Side-chain preferences of a nanobody designed against a DUF4268 protein

The target is a DUF4268 domain-containing protein from Enterobacteriaceae. The site of interest combines a helical surface with a neighbouring strand near the N-terminus, and the binder is a 126-residue nanobody. Every structure and effect on binding described here comes from computation rather than experiment.

Target sequence: MPFEVIFSQKDARIQLNISRSDAVENTWLFERLSERKTHIESQFGGMLNWRLLPERKSCQVVCAKAFDGGNKELWPDIISWMIDGMTRLEKAIRPSLQELAVELKKSGLITEGGDE

Starting nanobody sequence: QVQLVESGGGSVQAGGSLRLSCAASGNTSGIAAMGWFRQAPGKEREGVAALIIVFGFTYYADSVKGRFTVSLDNAKNTVYLQMNSLKPEDTALYYCAAWGRRPSLFLGGIKLTRYWGQGTQVTVSA

The predicted pose of the binder on its target:
Amino acid sequence: MPFEVIFSQKDARIQLNISRSDAVENTWLFERLSERKTHIESQFGGMLNWRLLPERKSCQVVCAKAFDGGNKELWPDIISWMIDGMTRLEKAIRPSLQELAVELKKSGLITEGGDE
Amino acid sequence: QVQLVESGGGSVQAGGSLRLSCAASGNTSGIAAMGWFRQAPGKEREGVAALIIVFGFTYYADSVKGRFTVSLDNAKNTVYLQMNSLKPEDTALYYCAAWGRRPSLFLGGIKLTRYWGQGTQVTVSA
């Protein structure tokens, strides 16, 4: 599942993490999603941090919230934020991601050469 | 509405084990997360362990990692907290919490509501 939640001492993050085995596919998917950035952010209801991470051969679309990781009293509010944010992020991105994944596979089928 | 019923609290000597249960009932189809919180006398309520069910993530407070395990019986909407190697500082009132998602009639979106149980006492003697 490419949608992740990360809980650290300085922040909580919700993100799409594109980390397939082929870094070229990851960059392609990220660039195609980036072309839809305005639409995706409108559907999300806020700005997102679009990150190309060549050193990890991955790409990310991130929303983070700063919080004090030592303050366990904040857990209920941070959990609420993560659920709401992940729900909105998945709804905003998944249709485009599914469409692009089909296009990526179709390109591979075309290069293999067949009757179709 | 969601109702939460905790059970399994009690008294135990240090080094012992207890297993807490929290059964959710009512409109449970929208539950997105469940978790355990605790409040010791004179202290603020703090998070212990949580499951973000819709995304499959689990979190633990540093003070309980390696000793406590949270798990879910999804068919019964019941979350468990297995507490091993208990210490006197684990003495607290333990609360179950749940997060429900439901449609918002006025905004066409999703409303997120938190529910709390009544708590179950855990007492660990030296």

Numbering runs sequentially along each chain and follows no antibody scheme. In the starting model, the binder's framework meets target Lys72, Glu73, Trp75 and Pro76. Its CDR3 loop follows the target helix from Pro76 to Thr87, CDR1 touches Ile83 on that helix, and CDR2 reaches across to the target strand at Glu4, Val5 and Phe7. Each variant is made from, and compared with, the best design so far, called the incumbent.

Judged against the starting design, the L112F variant's predicted hold on the target is neither firmer nor looser. In CDR3, Leu112 rests against target Ser80 and Ile83, whereas phenylalanine meets only Ile83, and binder Arg101 loses its hydrogen bond to target Thr87. The larger ring finds no new partner, and the starting design remains the incumbent.

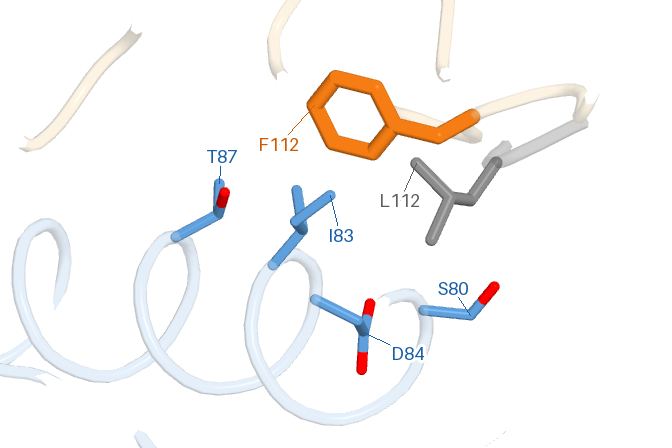
The L112F edit, with the old side chain in gray, the new one in orange and target Ser80, Ile83, Asp84 and Thr87 in blue. Throughout, dashed lines are the polar contacts of just the one model drawn; only those that persist from model to model count as bonds in the text.

Predicted affinity following I52V decreases. Ile52 of CDR2 only grazes target Ile79 and Ile83, yet with valine the binder cannot be placed reliably. Removing a carbon may loosen local packing, although such faint contacts hardly explain the result. Isoleucine stays.

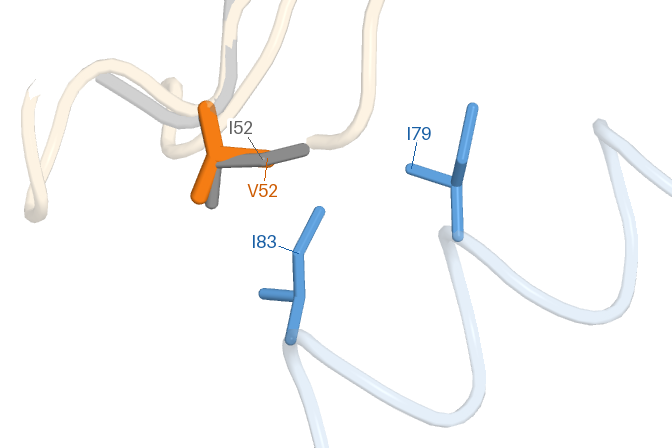
The I52V edit beside target Ile79 and Ile83.

With F55H in place, the nanobody is expected to bind worse. Phe55 of CDR2 lies against target Met86, while the histidine variant yields no dependable model of the complex. A smaller, more polar ring is probably a poorer partner for methionine, and the edit is set aside.

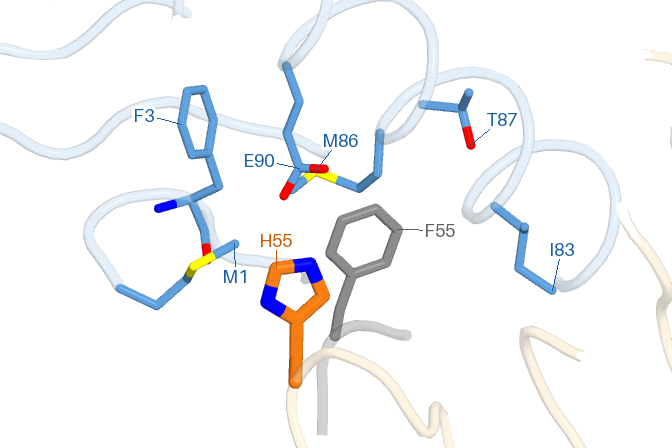
The F55H edit with target Met1, Phe3, Ile83, Met86, Thr87 and Glu90.

If the binder acquires F55W, the complex is predicted to be more stable. Tryptophan preserves the contact with target Met86, extends to Ile83 and Thr87, and hydrogen-bonds to Glu90. Binder Tyr59 also gains contact with target Val5. Read alongside histidine, this suggests that a hydrogen-bond donor helps here when it comes with a broad nonpolar face. The variant becomes the incumbent.

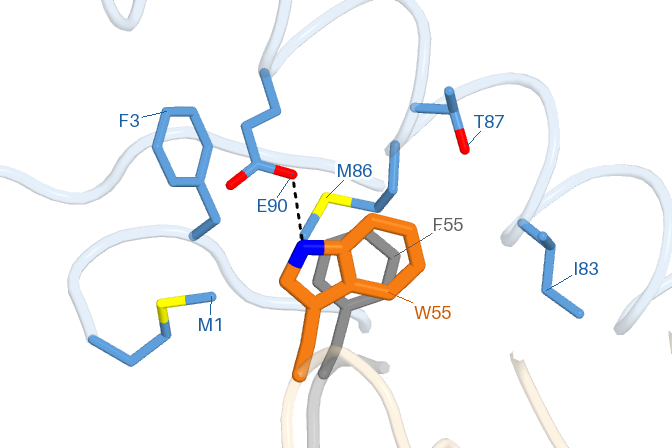
The F55W edit with target Met1, Phe3, Ile83, Met86, Thr87 and Glu90.

The Y59R variant is kept, with better predicted binding. In the incumbent, Tyr59 of CDR2 touches target Val5, Phe7 and Met82 and hydrogen-bonds to the Val5 backbone. Arginine instead bonds to the backbone of target Phe7 and Gly69 while lying against Phe7 and Trp75. Its long chain and multiple donors appear to suit backbone carbonyls flanked by aromatic rings. Contacts of binder Trp55 and Phe57 also shift, and a close approach of like charges between binder Glu44 and target Glu73 disappears, which may contribute.

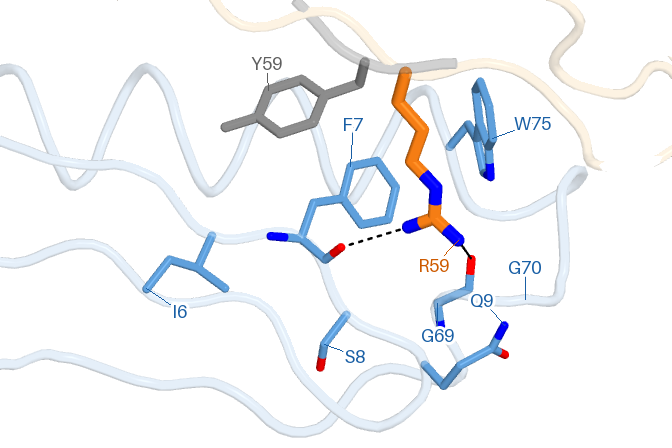
The Y59R edit among target residues including Phe7, Ser8, Gly69 and Trp75.

Relative to the incumbent, the A33D variant's modelled hold is far looser. Ala33 of CDR1 sits just within reach of target Ile79 and Ile83, and with aspartate no trustworthy binding arrangement emerges. Burying a larger, charged group beside these hydrocarbon side chains is probably costly, so alanine is retained.

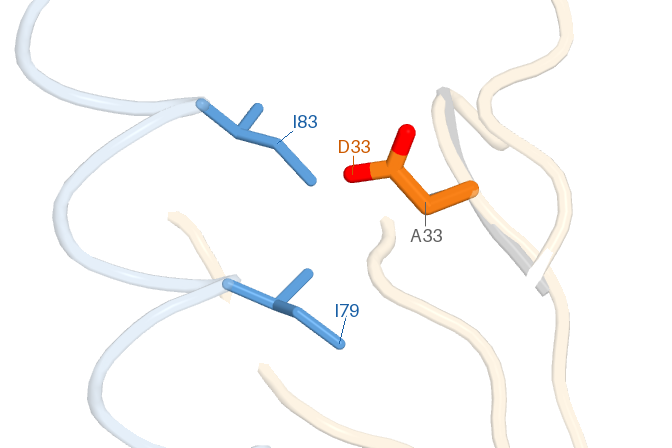
The A33D variant laid onto the earlier design's pose, with target Ile79 and Ile83.

Computed affinity after W99L falls sharply. Trp99 of CDR3 covers target Pro76, Ile79, Ser80 and Ile83 and hydrogen-bonds to Ser80, whereas the leucine variant's position on the target is uncertain. Leucine has neither the indole's breadth nor its donor, so hydrophobicity alone seems insufficient. The incumbent stands.

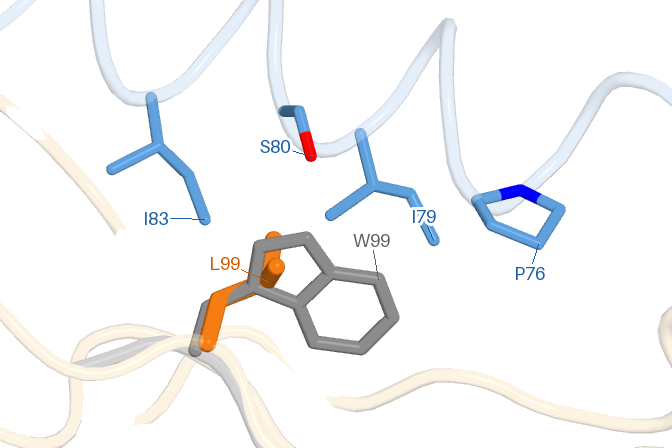
The W99L variant laid onto the earlier design's pose, with target Pro76, Ile79, Ser80 and Ile83.

Carrying L112V, the nanobody is predicted to bind better. The side chain keeps its contact with target Ile83 and exchanges Ser80 for Asp84, while binder Phe57 gains contact with target Ile6. A residue branched at the beta carbon may fit this stretch of helix more neatly than leucine or phenylalanine. The edit joins F55W and Y59R in the incumbent.

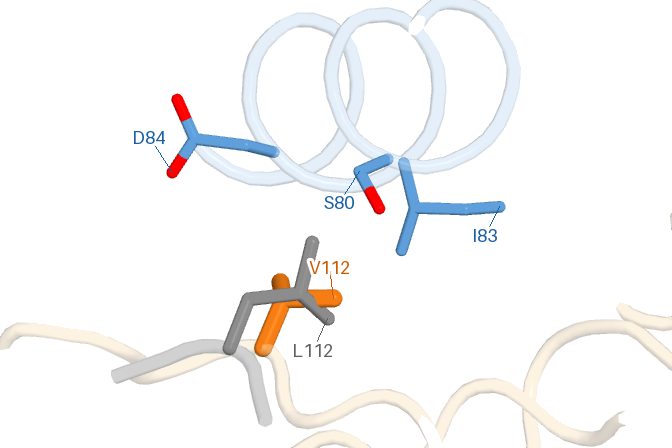
The L112V edit beside target Ser80, Ile83 and Asp84.

Should the binder take on I110L, the complex is expected to be about as stable as before. Both isomers rest against target Thr87 from CDR3, suggesting that this contact is fairly indifferent to where the side chain branches. The edit is not carried forward.

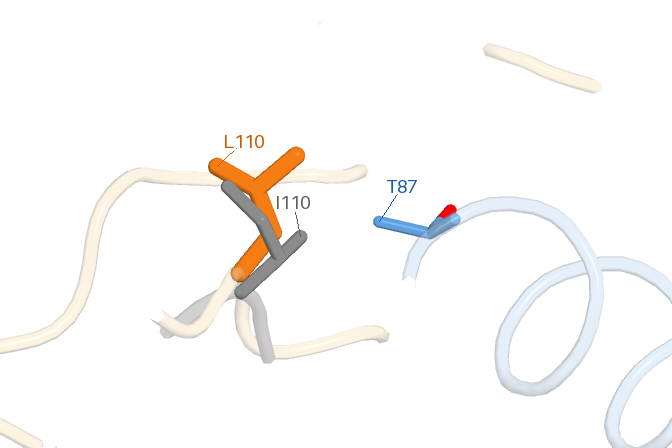
The I110L edit beside target Thr87.

The G109D variant brings no clear predicted gain or loss. Gly109 of CDR3 brushes target Lys91, and aspartate makes no persistent target contact despite the opposite charge nearby. The carboxylate may simply remain in solvent, and the incumbent keeps glycine.

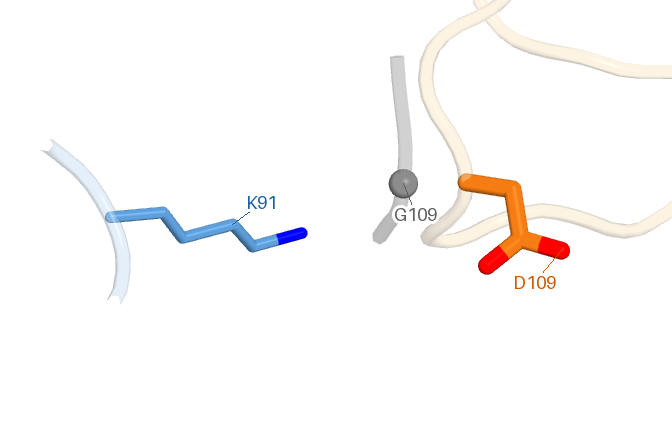
The G109D edit with target Lys91.

Compared with the incumbent, the A32N variant has a far looser predicted hold. Both alanine and asparagine contact target Ile83 from CDR1, but elsewhere binder Arg59 loses contact with target Ser8, and binder Asp62 loses a hydrogen bond to target Gln9. A larger polar group against isoleucine could shift the binder, though these changes do not fully explain so large an effect. Alanine stays.

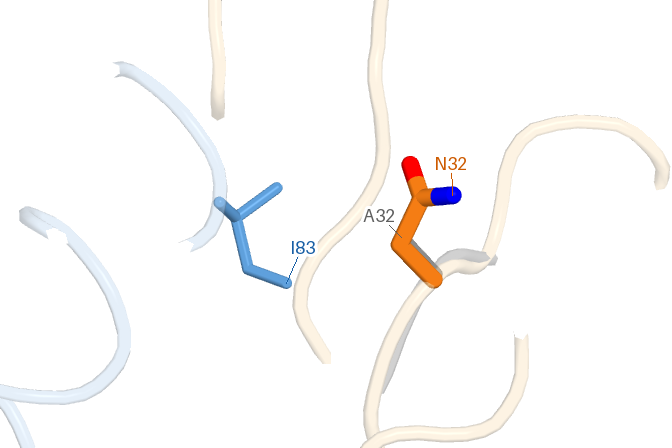
The A32N edit beside target Ile83.

Modelled affinity following R59D decreases. In the incumbent, binder Arg59 hydrogen-bonds to the backbone of target Phe7 and Ser8 and lies against both, as well as Trp75. Aspartate retains only the Trp75 contact and forms a salt bridge with target Lys72, while binder Glu46 loses its own bridge to that lysine. One ion pair thus appears merely to replace another, at the expense of the bonds to the strand. Arginine is retained.

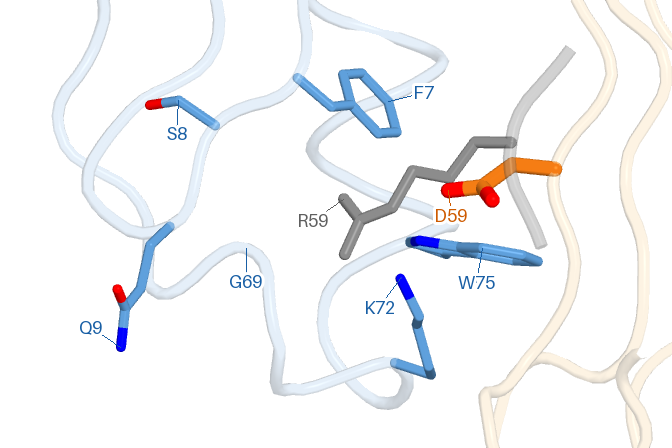
The R59D edit among target residues including Phe7, Ser8, Lys72 and Trp75.

If W99L is introduced into the present incumbent, which carries Val112, the complex is predicted to be far less stable. Binder Trp99 here contacts target Pro76, Ile79 and Ser80 and still bonds to Ser80, while leucine again leaves the binding geometry unresolved. The edit at position 112 apparently does not compensate for losing the indole, and tryptophan stays.

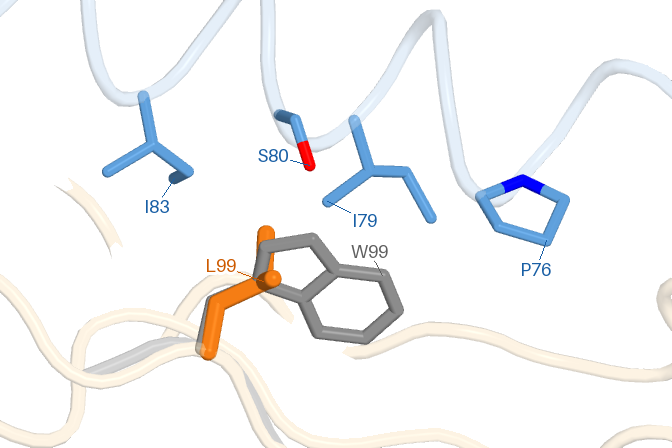
The W99L variant overlaid on the earlier design's pose, beside target Pro76, Ile79, Ser80 and Ile83.

The R114Y variant is dropped, with far worse predicted binding. Arg114 of CDR3 forms a salt bridge with target Asp77 and hydrogen-bonds to Ser80 and the Pro76 backbone. Tyrosine preserves only the packing against target Pro76. Binder Trp99 and Val112 gain contacts, but Ala50, Ile52 and Trp55 lose others. The likeliest cause is that a neutral ring cannot reproduce arginine's charged network.

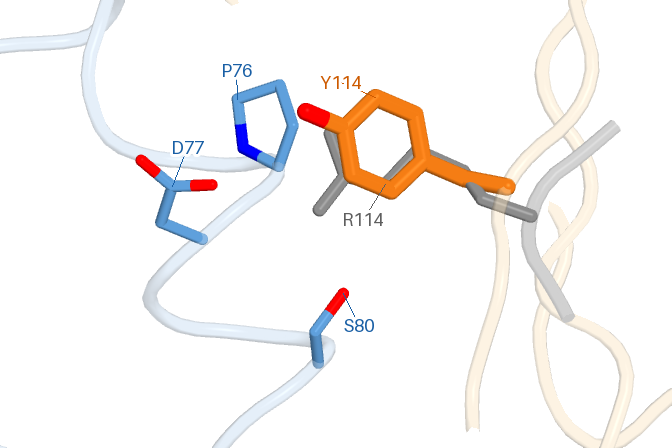
The R114Y edit with target Pro76, Asp77 and Ser80.

Judged against the incumbent, the F57Y variant's computed hold is firmer. Phe57 of CDR2 lies along target Val5, Ile6 and Phe7. Tyrosine maintains all of this and adds a hydrogen bond to the Phe7 backbone, so its hydroxyl seems to supply a polar anchor at no cost in packing. This variant becomes the incumbent.

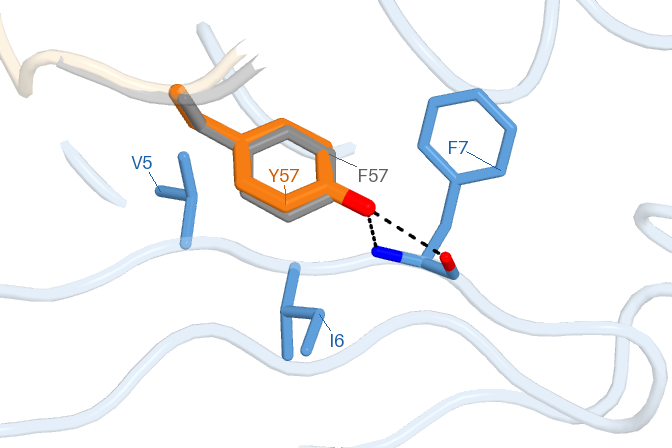
The F57Y edit alongside target Val5, Ile6 and Phe7.

Predicted affinity after A33Y drops steeply. Binder Ala33 makes only glancing contact with target Ile79 and Ile83, and the tyrosine variant cannot be positioned with confidence. Since aspartate fares similarly, the simplest inference is that there is little room for a larger side chain. The edit is discarded.

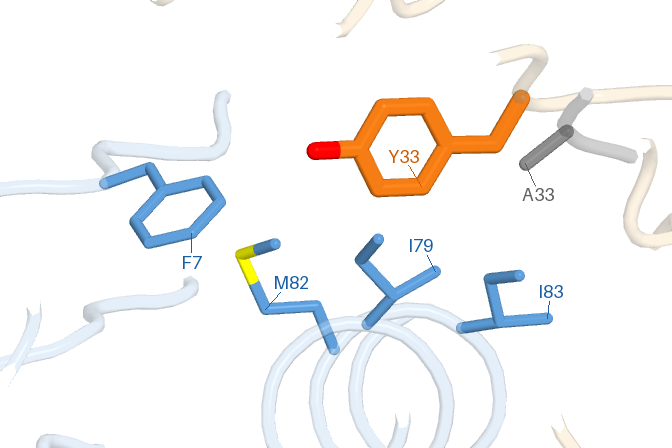
The A33Y edit with target Phe7, Ile79, Met82 and Ile83.

With V112I in place, the nanobody is expected to bind about equally well. Isoleucine meets target Ile83 and Asp84 just as valine does, consistent with a preference for beta branching. Its extra carbon brings no evident benefit, and valine remains.

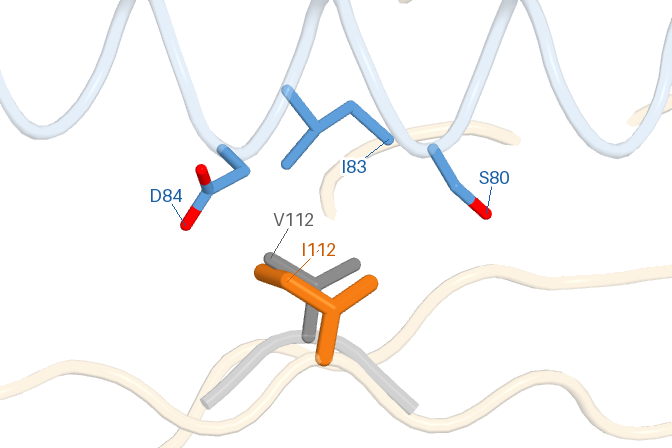
The V112I edit beside target Ser80, Ile83 and Asp84.

The best design overall carries F55W, F57Y, Y59R and L112V. It is predicted to bind far better than the starting nanobody, and its interface is modelled with confidence.

Final nanobody sequence: QVQLVESGGGSVQAGGSLRLSCAASGNTSGIAAMGWFRQAPGKEREGVAALIIVWGYTRYADSVKGRFTVSLDNAKNTVYLQMNSLKPEDTALYYCAAWGRRPSLFLGGIKVTRYWGQGTQVTVSA

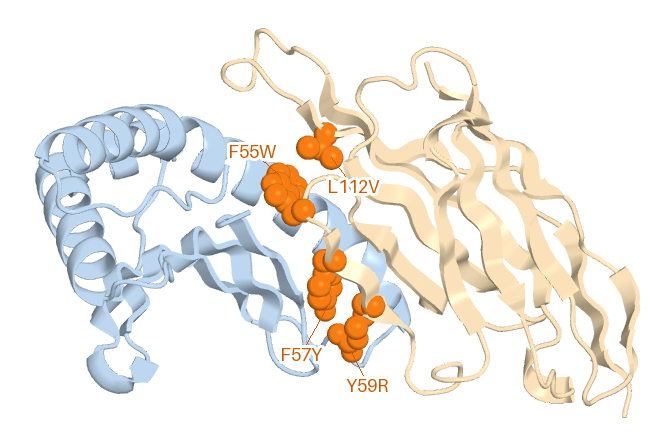
The whole final complex, with the target in pale blue, the binder in pale orange and the side chains that differ from the start as orange spheres.

Against this target, the predictions favor side chains that combine packing with hydrogen bonding. In CDR2, this means tryptophan at 55 to cover target Met86 and reach Glu90, with tyrosine at 57 and arginine at 59 to engage the strand backbone at target Phe7. In CDR3, it means tryptophan at 99 over target Pro76 to Ser80, arginine at 114 opposite target Asp77, and valine or isoleucine at 112 against target Ile83 and Asp84. Binder Arg101 at target Thr87 and the framework contacts around target Lys72 to Pro76 also line the modelled interface, although no variant tests them.

The predictions also favor leaving alanine at binder positions 32 and 33 and isoleucine at 52, where even modest contacts go with marked sensitivity to change, whereas the edits tried at 109 and 110 make little difference. They weigh against adding bulk or polarity opposite target Ile79 and Ile83, shrinking the aromatic side chains at binder positions 55 and 99, and exchanging binder Arg59 for an acid or Arg114 for a neutral ring.